One Edit at a Time: A Nanobody Against Dihydroxyacetone Kinase Subunit L

The target is dihydroxyacetone kinase subunit L from Actinomyces, and the binder is a nanobody.

Target sequence: MLTTDTLSEVLTSISAVMTSNRDYLVRLDQVGGDGDLGVSMDDGFAAVADYLGSREPKDLGQAFRQAARVLNEAAPSSLGTILSFGLMGMARSLRGVTEADLSRTTEALRAGTQTIMARAECAPGEKTLLDALLPAVQALEEAVGAVAPPRAAEDTEDTQRAGEPLLREEHPWALAETVPVEVGEGQPRTADPMTADLVTAALGRAARAAAAGSAATRQMRAVHGRAAYSADRSVGALDGGAEVGRLIFEGILAWRTARSGRTGQE
Starting nanobody sequence: QVQLQESGGGLVQAGGSLRLSCAASAAGFTIYYMGWYRQAPGKERAAAAAAGSGGATIAADSVKGRFTISRDNAKNTVYLQMNSLKPEDTAVYYCAAEIIESPLRLYWGQGTQVTVSS

Backbone model:
């Protein structure tokens, strides 16, 4: 359940991930980026986490609007601006909402990506943040039943397995889908969804989808920003914005797994 | 060029403890996650525990509270502390690392035997 309090905790986790990956993002950005990616993301998310940690916004819409403003001021870069568009899209989606379950939060994330595409005039496949975010949102939508998984996943995987990617069933975040042995009388084999951590499983699949999307940017030609001037040289390197998108979902997942371990329940 | 070196397996009495370690050499690549899988005789290989690059961890229900995964990103090393071992924990334990390539690629260690006697 997302609230203004848990959003503050999530942003703190994301800030910690950006801090620990600051030097990595700096090195990555040296290939063809703007030159300040790691510093900008570290400063920006730290400012957002600090601000929201000391505030009590009345609802999630206000919280995300405040986050967007603070991020834009503290990270006045192309990526900071794009992320602020996304946060504003989420703010509009969550106006007046004080609690959001995973399904509602997923709708807000979709609205955020749509706002990015409209305001930054970018699309998937252009070697940007979207190449990580869109697969992650799709994975969440599939997990909450808003979009059916691809019918031909087996056929699609066979056709797209030229690189032999890891099968979903072997991924360790599927462990959160483990259905406990039933307890009580006349034990039906039917799983009780309340005993499985389906939120952790969904977030794990989203984080992996973001990682796969970012990995795919390695073969993409840059269309935007400074890298577009030497787009041929950008091929072979991960996109820094897509890596930031991956790390955002890693921070969300880290928050979720720490919360589950600390409390032992949801 | 990704290689995984496992250590720490062996024979132990039920109720005992073991600590597995696995060091990855992956120069030039970003390691997404590292984890431990196990394969008991006659069974399919199954995930036991994993650690993400951002600090997320997960463990199978059968080992929660007994196994603790930890990761040292500076050394590209993952550890599995196994406490309160049971005979059903007897398996070959494999280290795995997923590398952010295009597409994502999973690499395996050679495996280390853990045998828990009654």
């Amino acid at each position: 359940m997302l609230t203004t309090d848990t959003l503050s905790e999530v942003l703190t986790s994301i800030s910690a991930v950006m801090t620990s990956n600051r030097d990595y993002l700096v090195r990555l950005d040296q290939v063809g980026g703007d030159g300040d990616l790691g510093v900008s993301m570290d400063d920006g998310f730290a400012a957002v986490a600090d601000y929201l940690g000391s505030r009590e916004p009345k609802d999630l819409g206000q919280a995300f609007r405040q986050a967007a403003r603070v991020l834009n001021e503290a990270a006045p870069s192309s990526l900071g601006t794009i992320l602020s568009f996304g946060l504003m899209g989420m703010a509009r989606s969550l106006r007046g909402v004080t609690e959001a379950d995973l399904s509602r939060t997923t709708e807000a994330l979709r609205a955020g990506t749509q706002t990015i595409m409209a305001r930054a005039e970018c699309a998937p496949g252009e070697k940007t943040l979207l190449d990580a975010l869109l697969p992650a949102v799709q994975a969440l939508e599939e997990a909450v039943g808003a979009v059916a998984p691809p019918r031909a996943a087996e056929d699609t995987e066979d056709t797209q397995r030229a690189g032999e990617p890891l099968l979903r069933e072997e991924h360790p975040w599927a462990l959160a889908e483990t259905v406990p042995v039933e307890v009580g009388e006349g034990q039906p084999r039917t799983a009780d969804p309340m005993t499985a951590d389906l939120v952790t499983a969904a977030l794990g699949r989203a984080a992996r989808a973001a990682a796969a999307g970012s990995a795919a940017t390695r073969q993409m030609r840059a269309v935007h920003g400074r890298a577009a001037y030497s787009a041929d040289r950008s091929v072979g390197a991960l996109d820094g914005g897509a890596e930031v998108g991956r790390l955002i979902f890693e921070g969300i997942l880290a928050w979720r797994t720490a919360r589950s371990g600390r409390t032992g329940q949801e | 060029q990704v290689q995984l070196q496992e250590s720490g397996g062996g024979l132990v009495q039920a109720g005992g403890s073991l600590r597995l370690s696995c060091a990855a050499s992956a120069a030039g690549f970003t390691i997404y996650y590292m984890g431990w899988y196990r394969q008991a005789p006659g069974k399919e290989r199954a995930a036991a525990a994993a650690a993400g690059s951002g600090g997320a961890t997960i463990a199978a229900d059968s080992v929660k509270g007994r196994f603790t995964i930890s990761r040292d990103n500076a050394k590209n090393t993952v550890y599995l502390q196994m406490n309160s071992l049971k005979p059903e924990d007897t398996a070959v334990y494999y280290c795995a690392a997923e590398i952010i390539e295009s597409p994502l690629r999973l690499y395996w260690g050679q495996g280390t035997q853990v045998t828990v006697s009654s």

The structures and the binding outcomes described here are all computed predictions, not measurements.

Step 1 replaces I58 with tyrosine, in CDR2, the nanobody's second binding loop; numbers simply count along each chain. For I58Y, the model expects binding to fall, and by a large margin. In the starting design, the binder's I58 lies against P172, W173, L175 and A176 of the target, a mostly greasy patch. With Y58 the model cannot place the complex with confidence, so there are no new contacts to read. A likely reason is that tyrosine is bulkier and carries a polar hydroxyl. The starting design remains the running best.

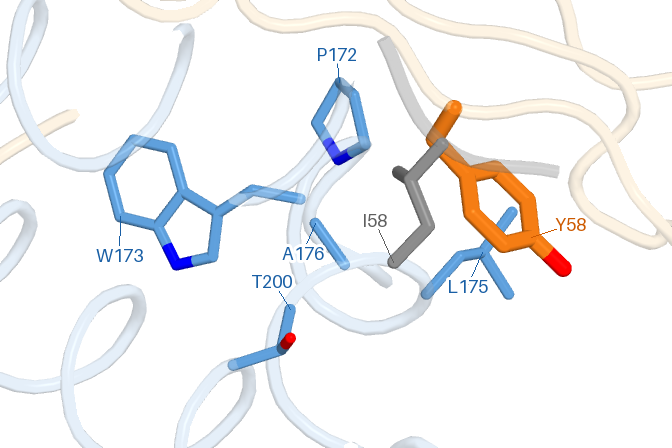
Close-up of I58Y, with the old side chain in gray, the new one in orange, and target residues P172, W173, L175, A176 and T200 in blue. Throughout, dashed lines are the polar contacts of just the one model drawn; only those that persist from model to model count as bonds in the text.

Step 2 turns to CDR1, the first binding loop, with T30F. As a result of T30F, affinity toward the target is predicted to be lost, again heavily. The binder's T30 hydrogen-bonds to the target's Y24 and also rests against it. Phenylalanine has no hydroxyl, so its side chain cannot make that bond, which may be part of the problem. The predicted complex is too uncertain to show what F30 does instead. The edit is dropped.

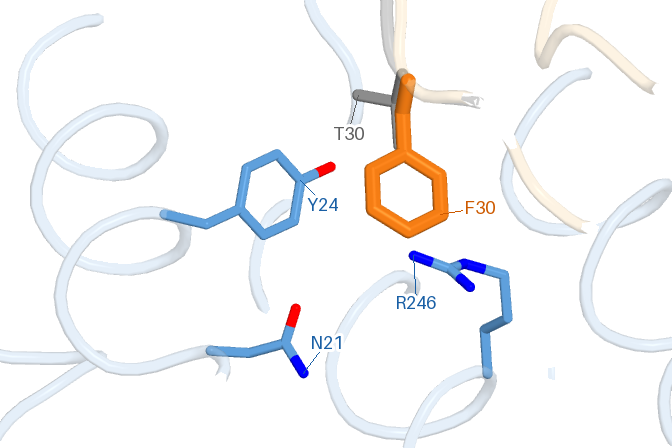
Close-up of T30F, with the variant laid onto the earlier design's pose and target residues N21, Y24 and R246 drawn.

Step 3 is A59Y, at the end of CDR2. A59Y is predicted to be strongly unfavorable for binding. The binder's A59 makes only light contact with the target's L175, so little is lost by removing the alanine itself. The trouble more likely comes from the added bulk of tyrosine, though without a reliable pose for Y59 this stays a guess. The running best is unchanged.

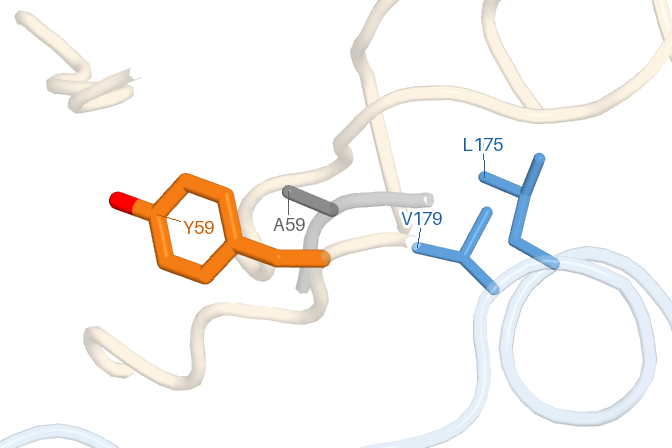
Close-up of A59Y, with target residues L175 and V179 drawn.

Step 4 places the same large side chain a little earlier in CDR2, as A56Y. For A56Y, the model expects binding to fall steeply. The binder's small A56 sits against W173, L253 and A254 of the target. An aromatic ring might seem a natural partner for W173, but the model finds no dependable arrangement with Y56. One plausible reading is that this spot has room for alanine and not for something much larger. A56 stays.

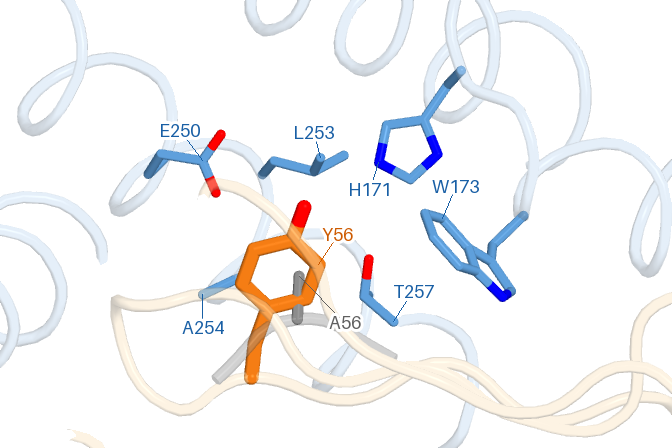
Close-up of A56Y, with target residues H171, W173, E250, L253, A254 and T257 drawn.

Step 5 goes the other way in size, with Y33A in CDR1. As a result of Y33A, affinity toward the target is predicted to be gained, by a clear amount. The binder's Y33 leans on H171 and P172 of the target; A33 gives up H171 but touches P172 and W173. Trading a large side chain for a small one may let the surfaces sit together more comfortably, although the contacts alone do not prove it. Y33A is kept, and the design carrying it becomes the running best.

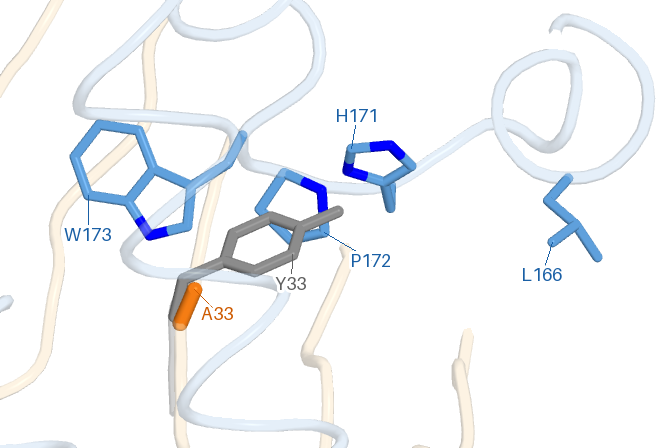
Close-up of Y33A, with target residues L166, H171, P172 and W173 drawn.

Step 6 is I99V, in CDR3, the third binding loop. I99V is predicted to be neutral for binding. Neither I99 nor V99 holds any steady contact with the target. The two side chains are also much alike, both greasy and branched, with valine slightly smaller, so a flat result is what one would expect. With nothing to gain, the edit is not carried forward.

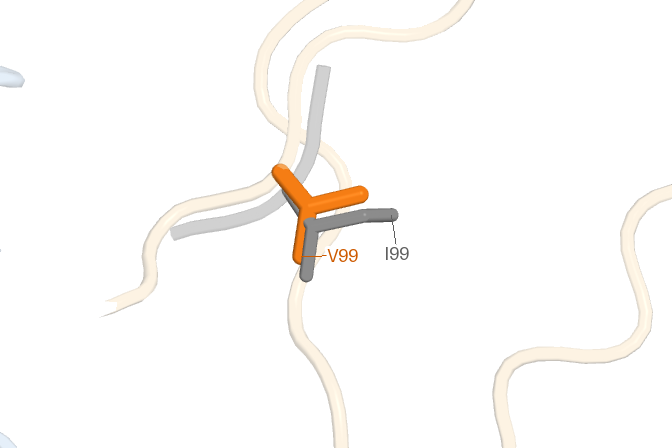
Close-up of I99V, where no target residue is close enough to be drawn.

Step 7 stays in CDR3 with L104F. For L104F, the model expects binding to fall far below the running best. The binder's L104 nestles against R208, A211 and A212 of the target. Phenylalanine is just as greasy, so loss of greasy character is not the explanation; its larger, flat ring may simply suit the site poorly. The model offers no trustworthy position for F104. Leucine is retained.

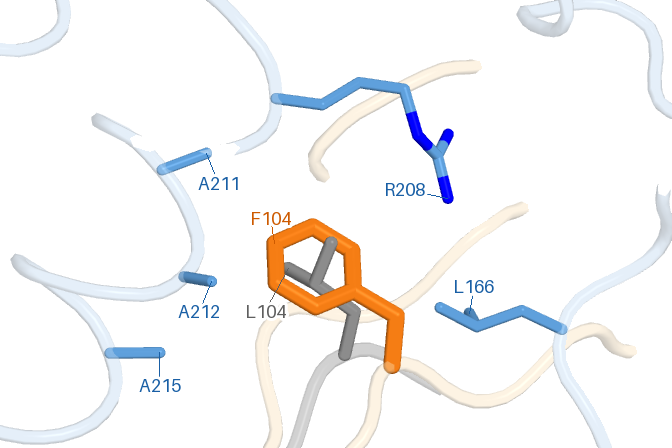
Close-up of L104F, with target residues L166, R208, A211, A212 and A215 drawn.

Step 8 tries another aromatic at that position, L104Y. As a result of L104Y, affinity toward the target is predicted to be lost, and the loss is large. The starting point is the same leucine against R208, A211 and A212 of the target, and once more the new complex cannot be modelled with confidence. Tyrosine's hydroxyl brings no predicted rescue, which fits the idea that a bulky ring is unwelcome here. The running best still carries L104.

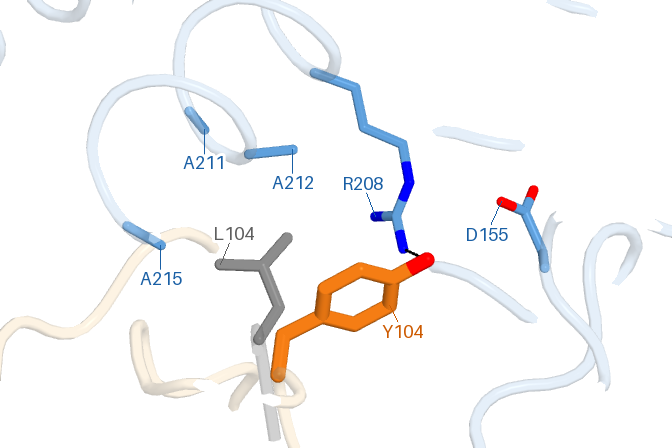
Close-up of L104Y, with target residues D155, R208, A211, A212 and A215 drawn.

Step 9 is T57M, in CDR2. T57M is predicted to be neutral for binding. In the running best, the binder's T57 only grazes W173 and T257 of the target. M57 shows a hydrogen bond from its backbone to T257, but its longer, greasier side chain finds no firm contact of its own. That may be why the swap changes so little. The edit is set aside.

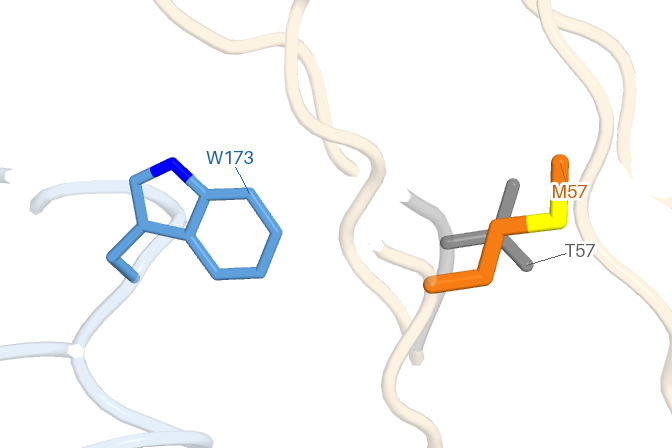
Close-up of T57M, with target residue W173 drawn.

Step 10 is G52P, also in CDR2. For G52P, the model expects binding to fall sharply. The binder's G52 has only slight contact with W173 and E250 of the target, so lost contacts hardly account for the size of the drop. Glycine is the most flexible residue and proline the most rigid, and the likely cause is that proline disturbs the shape of the loop. No confident model of the variant exists to check this. G52 is kept.

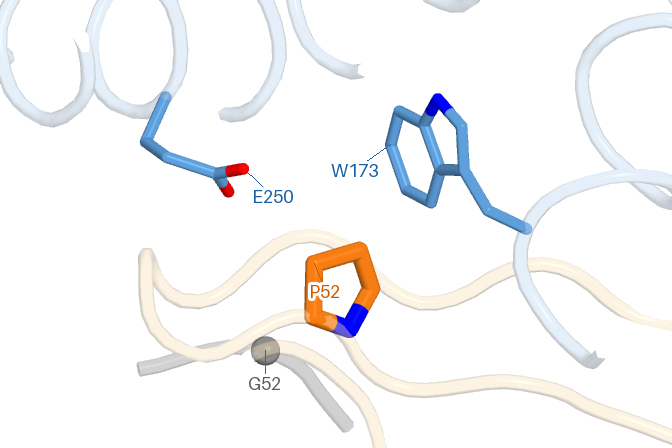
Close-up of G52P, with target residues W173 and E250 drawn.

Step 11 is G54K, in the same loop. As a result of G54K, affinity toward the target is predicted to be lost, by a wide margin. The binder's G54 uses its backbone to hydrogen-bond to the target's E250. Lysine's positive charge might be expected to please that acidic residue, yet the predicted complex becomes unreliable. A long side chain where there was none probably costs more than the charge could return. The running best does not change.

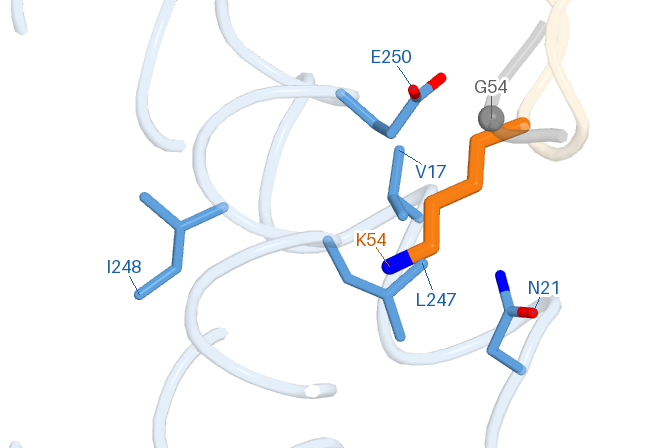
Close-up of G54K, with the variant laid onto the earlier design's pose and target residues V17, N21, L247, I248 and E250 drawn.

Step 12 is I100L, in CDR3. I100L is predicted to be favorable for binding, by a clear amount. The binder's I100 rests on A215, L238 and R246 of the target and bonds through its backbone to R218. L100 keeps the side-chain contacts and adds A211, while the R218 bond disappears. Elsewhere in the binder, Y32 gains a hydrogen bond to W173 and L106 reaches P172, while S102 lets go of Q219. Isoleucine and leucine are equally large and greasy, so the different branching may be what matters. I100L joins Y33A in the new running best.

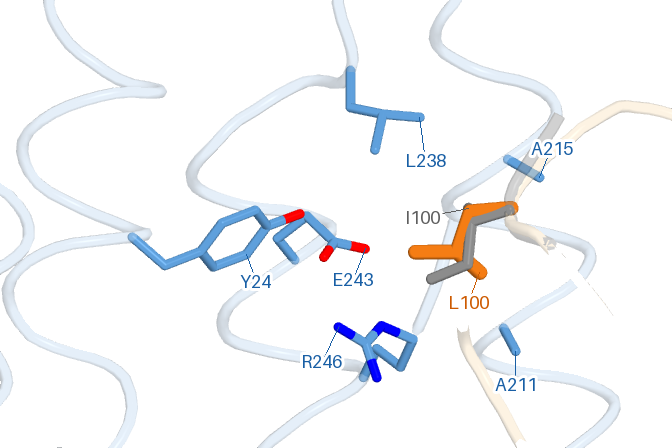
Close-up of I100L, with target residues Y24, A211, A215, L238, E243 and R246 drawn.

Step 13 tests the same position with L100A. For L100A, the model expects binding to fall a long way. The binder's L100 contacts A211, A215, L238 and R246 of the target; A100 keeps only a faint touch on A215. The whole pose shifts. Binder residue E98 picks up a hydrogen bond to H171, but T30 loses its bond to Y24, Y37 its bond to the backbone of H171, and A56 its contact with L253. Alanine is probably too small to fill the place leucine holds. L100 remains.

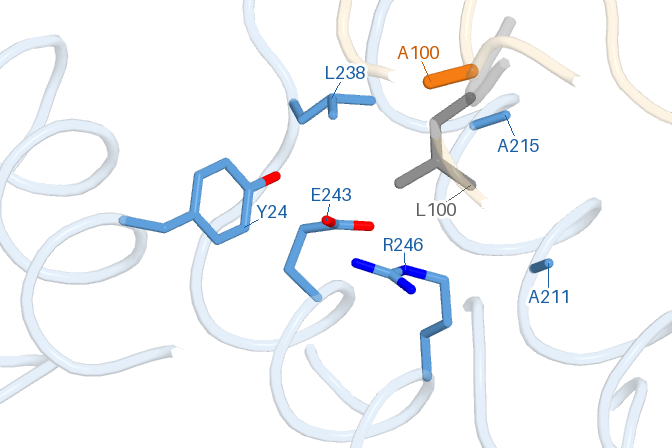
Close-up of L100A, with target residues Y24, A211, A215, L238, E243 and R246 drawn.

Step 14 is Y32W, in CDR1. As a result of Y32W, affinity toward the target is predicted to be gained, again clearly. The binder's Y32 hydrogen-bonds to W173 and to the backbone of R208, and lies against W173, R208, A211 and R246 of the target. W32 gives up those hydrogen bonds, keeps the surface contacts and adds A207. Nearby, G55 and A56 of the binder form backbone hydrogen bonds to E250, which A56 now also touches. Tryptophan's larger aromatic surface may repay the lost bonds. Y32W is carried forward with Y33A and I100L.

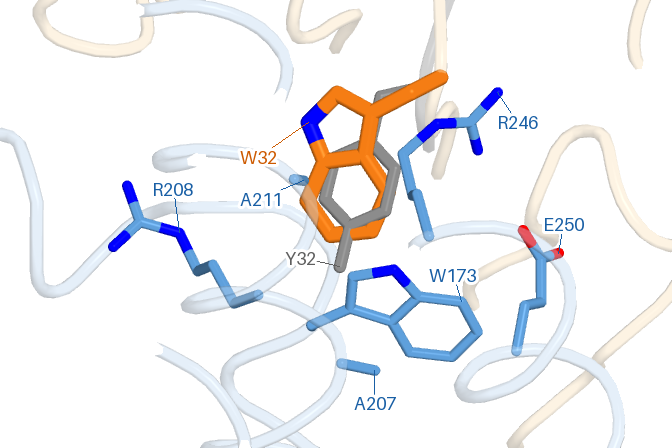
Close-up of Y32W, with target residues W173, A207, R208, A211, R246 and E250 drawn.

Step 15 returns to CDR3 with L100M. L100M is predicted to be neutral for binding. M100 keeps leucine's contacts with A211, A215, L238 and R246 of the target, adds S214 and E243, and bonds through its backbone to R218. F29 of the binder also meets R218. Against this, S53 loses a backbone hydrogen bond to N21, and S102 loses A216. Methionine is similarly greasy and of similar size, which may explain the even result. The running best keeps L100.

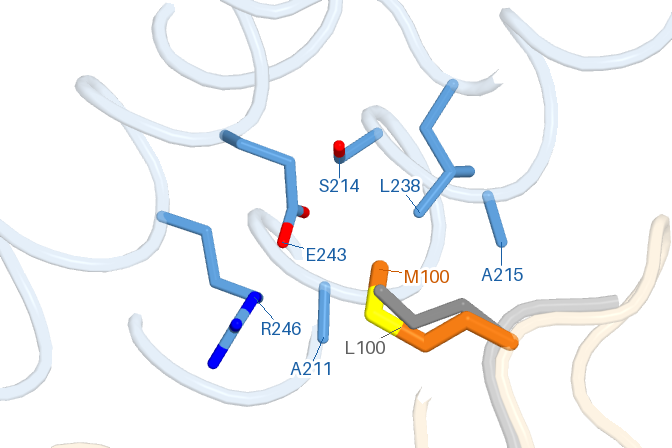
Close-up of L100M, with target residues A211, S214, A215, L238, E243 and R246 drawn.

Step 16 is G54Y, in CDR2. For G54Y, the model expects binding to fall, once more by a large margin. The binder's G54 still offers its backbone to the target's E250, and with Y54 no believable pose emerges. Lysine fared badly here too in the predictions, so an uncharged ring does no better than a charged chain. Bulk at this position is the simplest shared explanation. The edit is rejected.

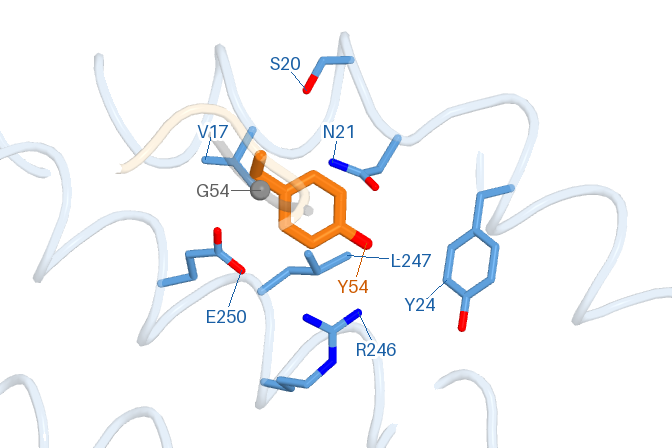
Close-up of G54Y, with the variant laid onto the earlier design's pose and target residues V17, S20, N21, Y24, R246, L247 and E250 drawn.

The overall best is therefore the design from step 14, carrying Y33A, I100L and Y32W. It is predicted to bind far better than the starting design, with a confidently modelled interface, though whether it truly binds is unknown.

Final nanobody sequence: QVQLQESGGGLVQAGGSLRLSCAASAAGFTIWAMGWYRQAPGKERAAAAAAGSGGATIAADSVKGRFTISRDNAKNTVYLQMNSLKPEDTAVYYCAAEILESPLRLYWGQGTQVTVSS

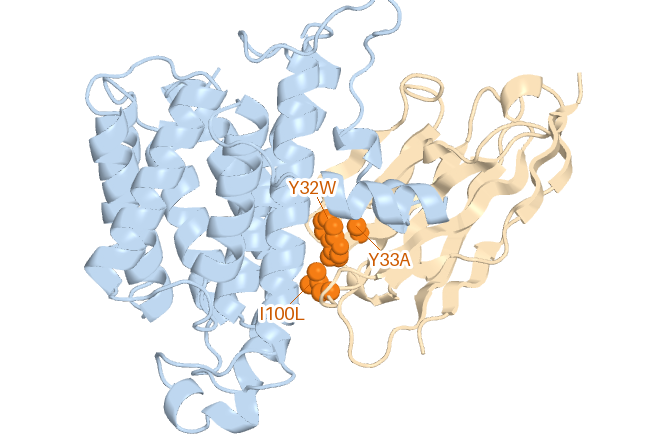
The whole final complex, with the target in pale blue, the binder in pale orange, and the side chains that differ from the start shown as orange spheres.

What the predictions favor is a binder that is greasy in a few places and small in others. In CDR3, position 100 wants a sizeable, flexible greasy side chain against A211, A215, L238 and R246 of the target: leucine is preferred to isoleucine, methionine does about as well, and alanine is far too little. Position 104 favors leucine over either aromatic tried. In CDR1, position 32 favors the broad ring of tryptophan over tyrosine, position 33 prefers alanine to tyrosine, and position 30 favors threonine, which can hydrogen-bond to Y24, over phenylalanine.

CDR2 calls for restraint. The predictions favor glycine at 52 and 54, alanine at 56 and 59, and isoleucine at 58, close to W173, E250 and their neighbors. Tyrosine at 54, 56, 58 or 59, lysine at 54 and proline at 52 are best avoided. Position 57 in this loop, like position 99 in CDR3, looks tolerant of the one greasy swap tried there, and so offers little leverage.

Some doubts remain. I100L and Y32W were each judged on top of edits already kept, so their separate value in the starting design is unknown. The modelled salt bridges from the binder's E98 to R208 and from its R45 to E170 look worth preserving, as does the hydrogen bond from S53 to R246, but no edit tested them.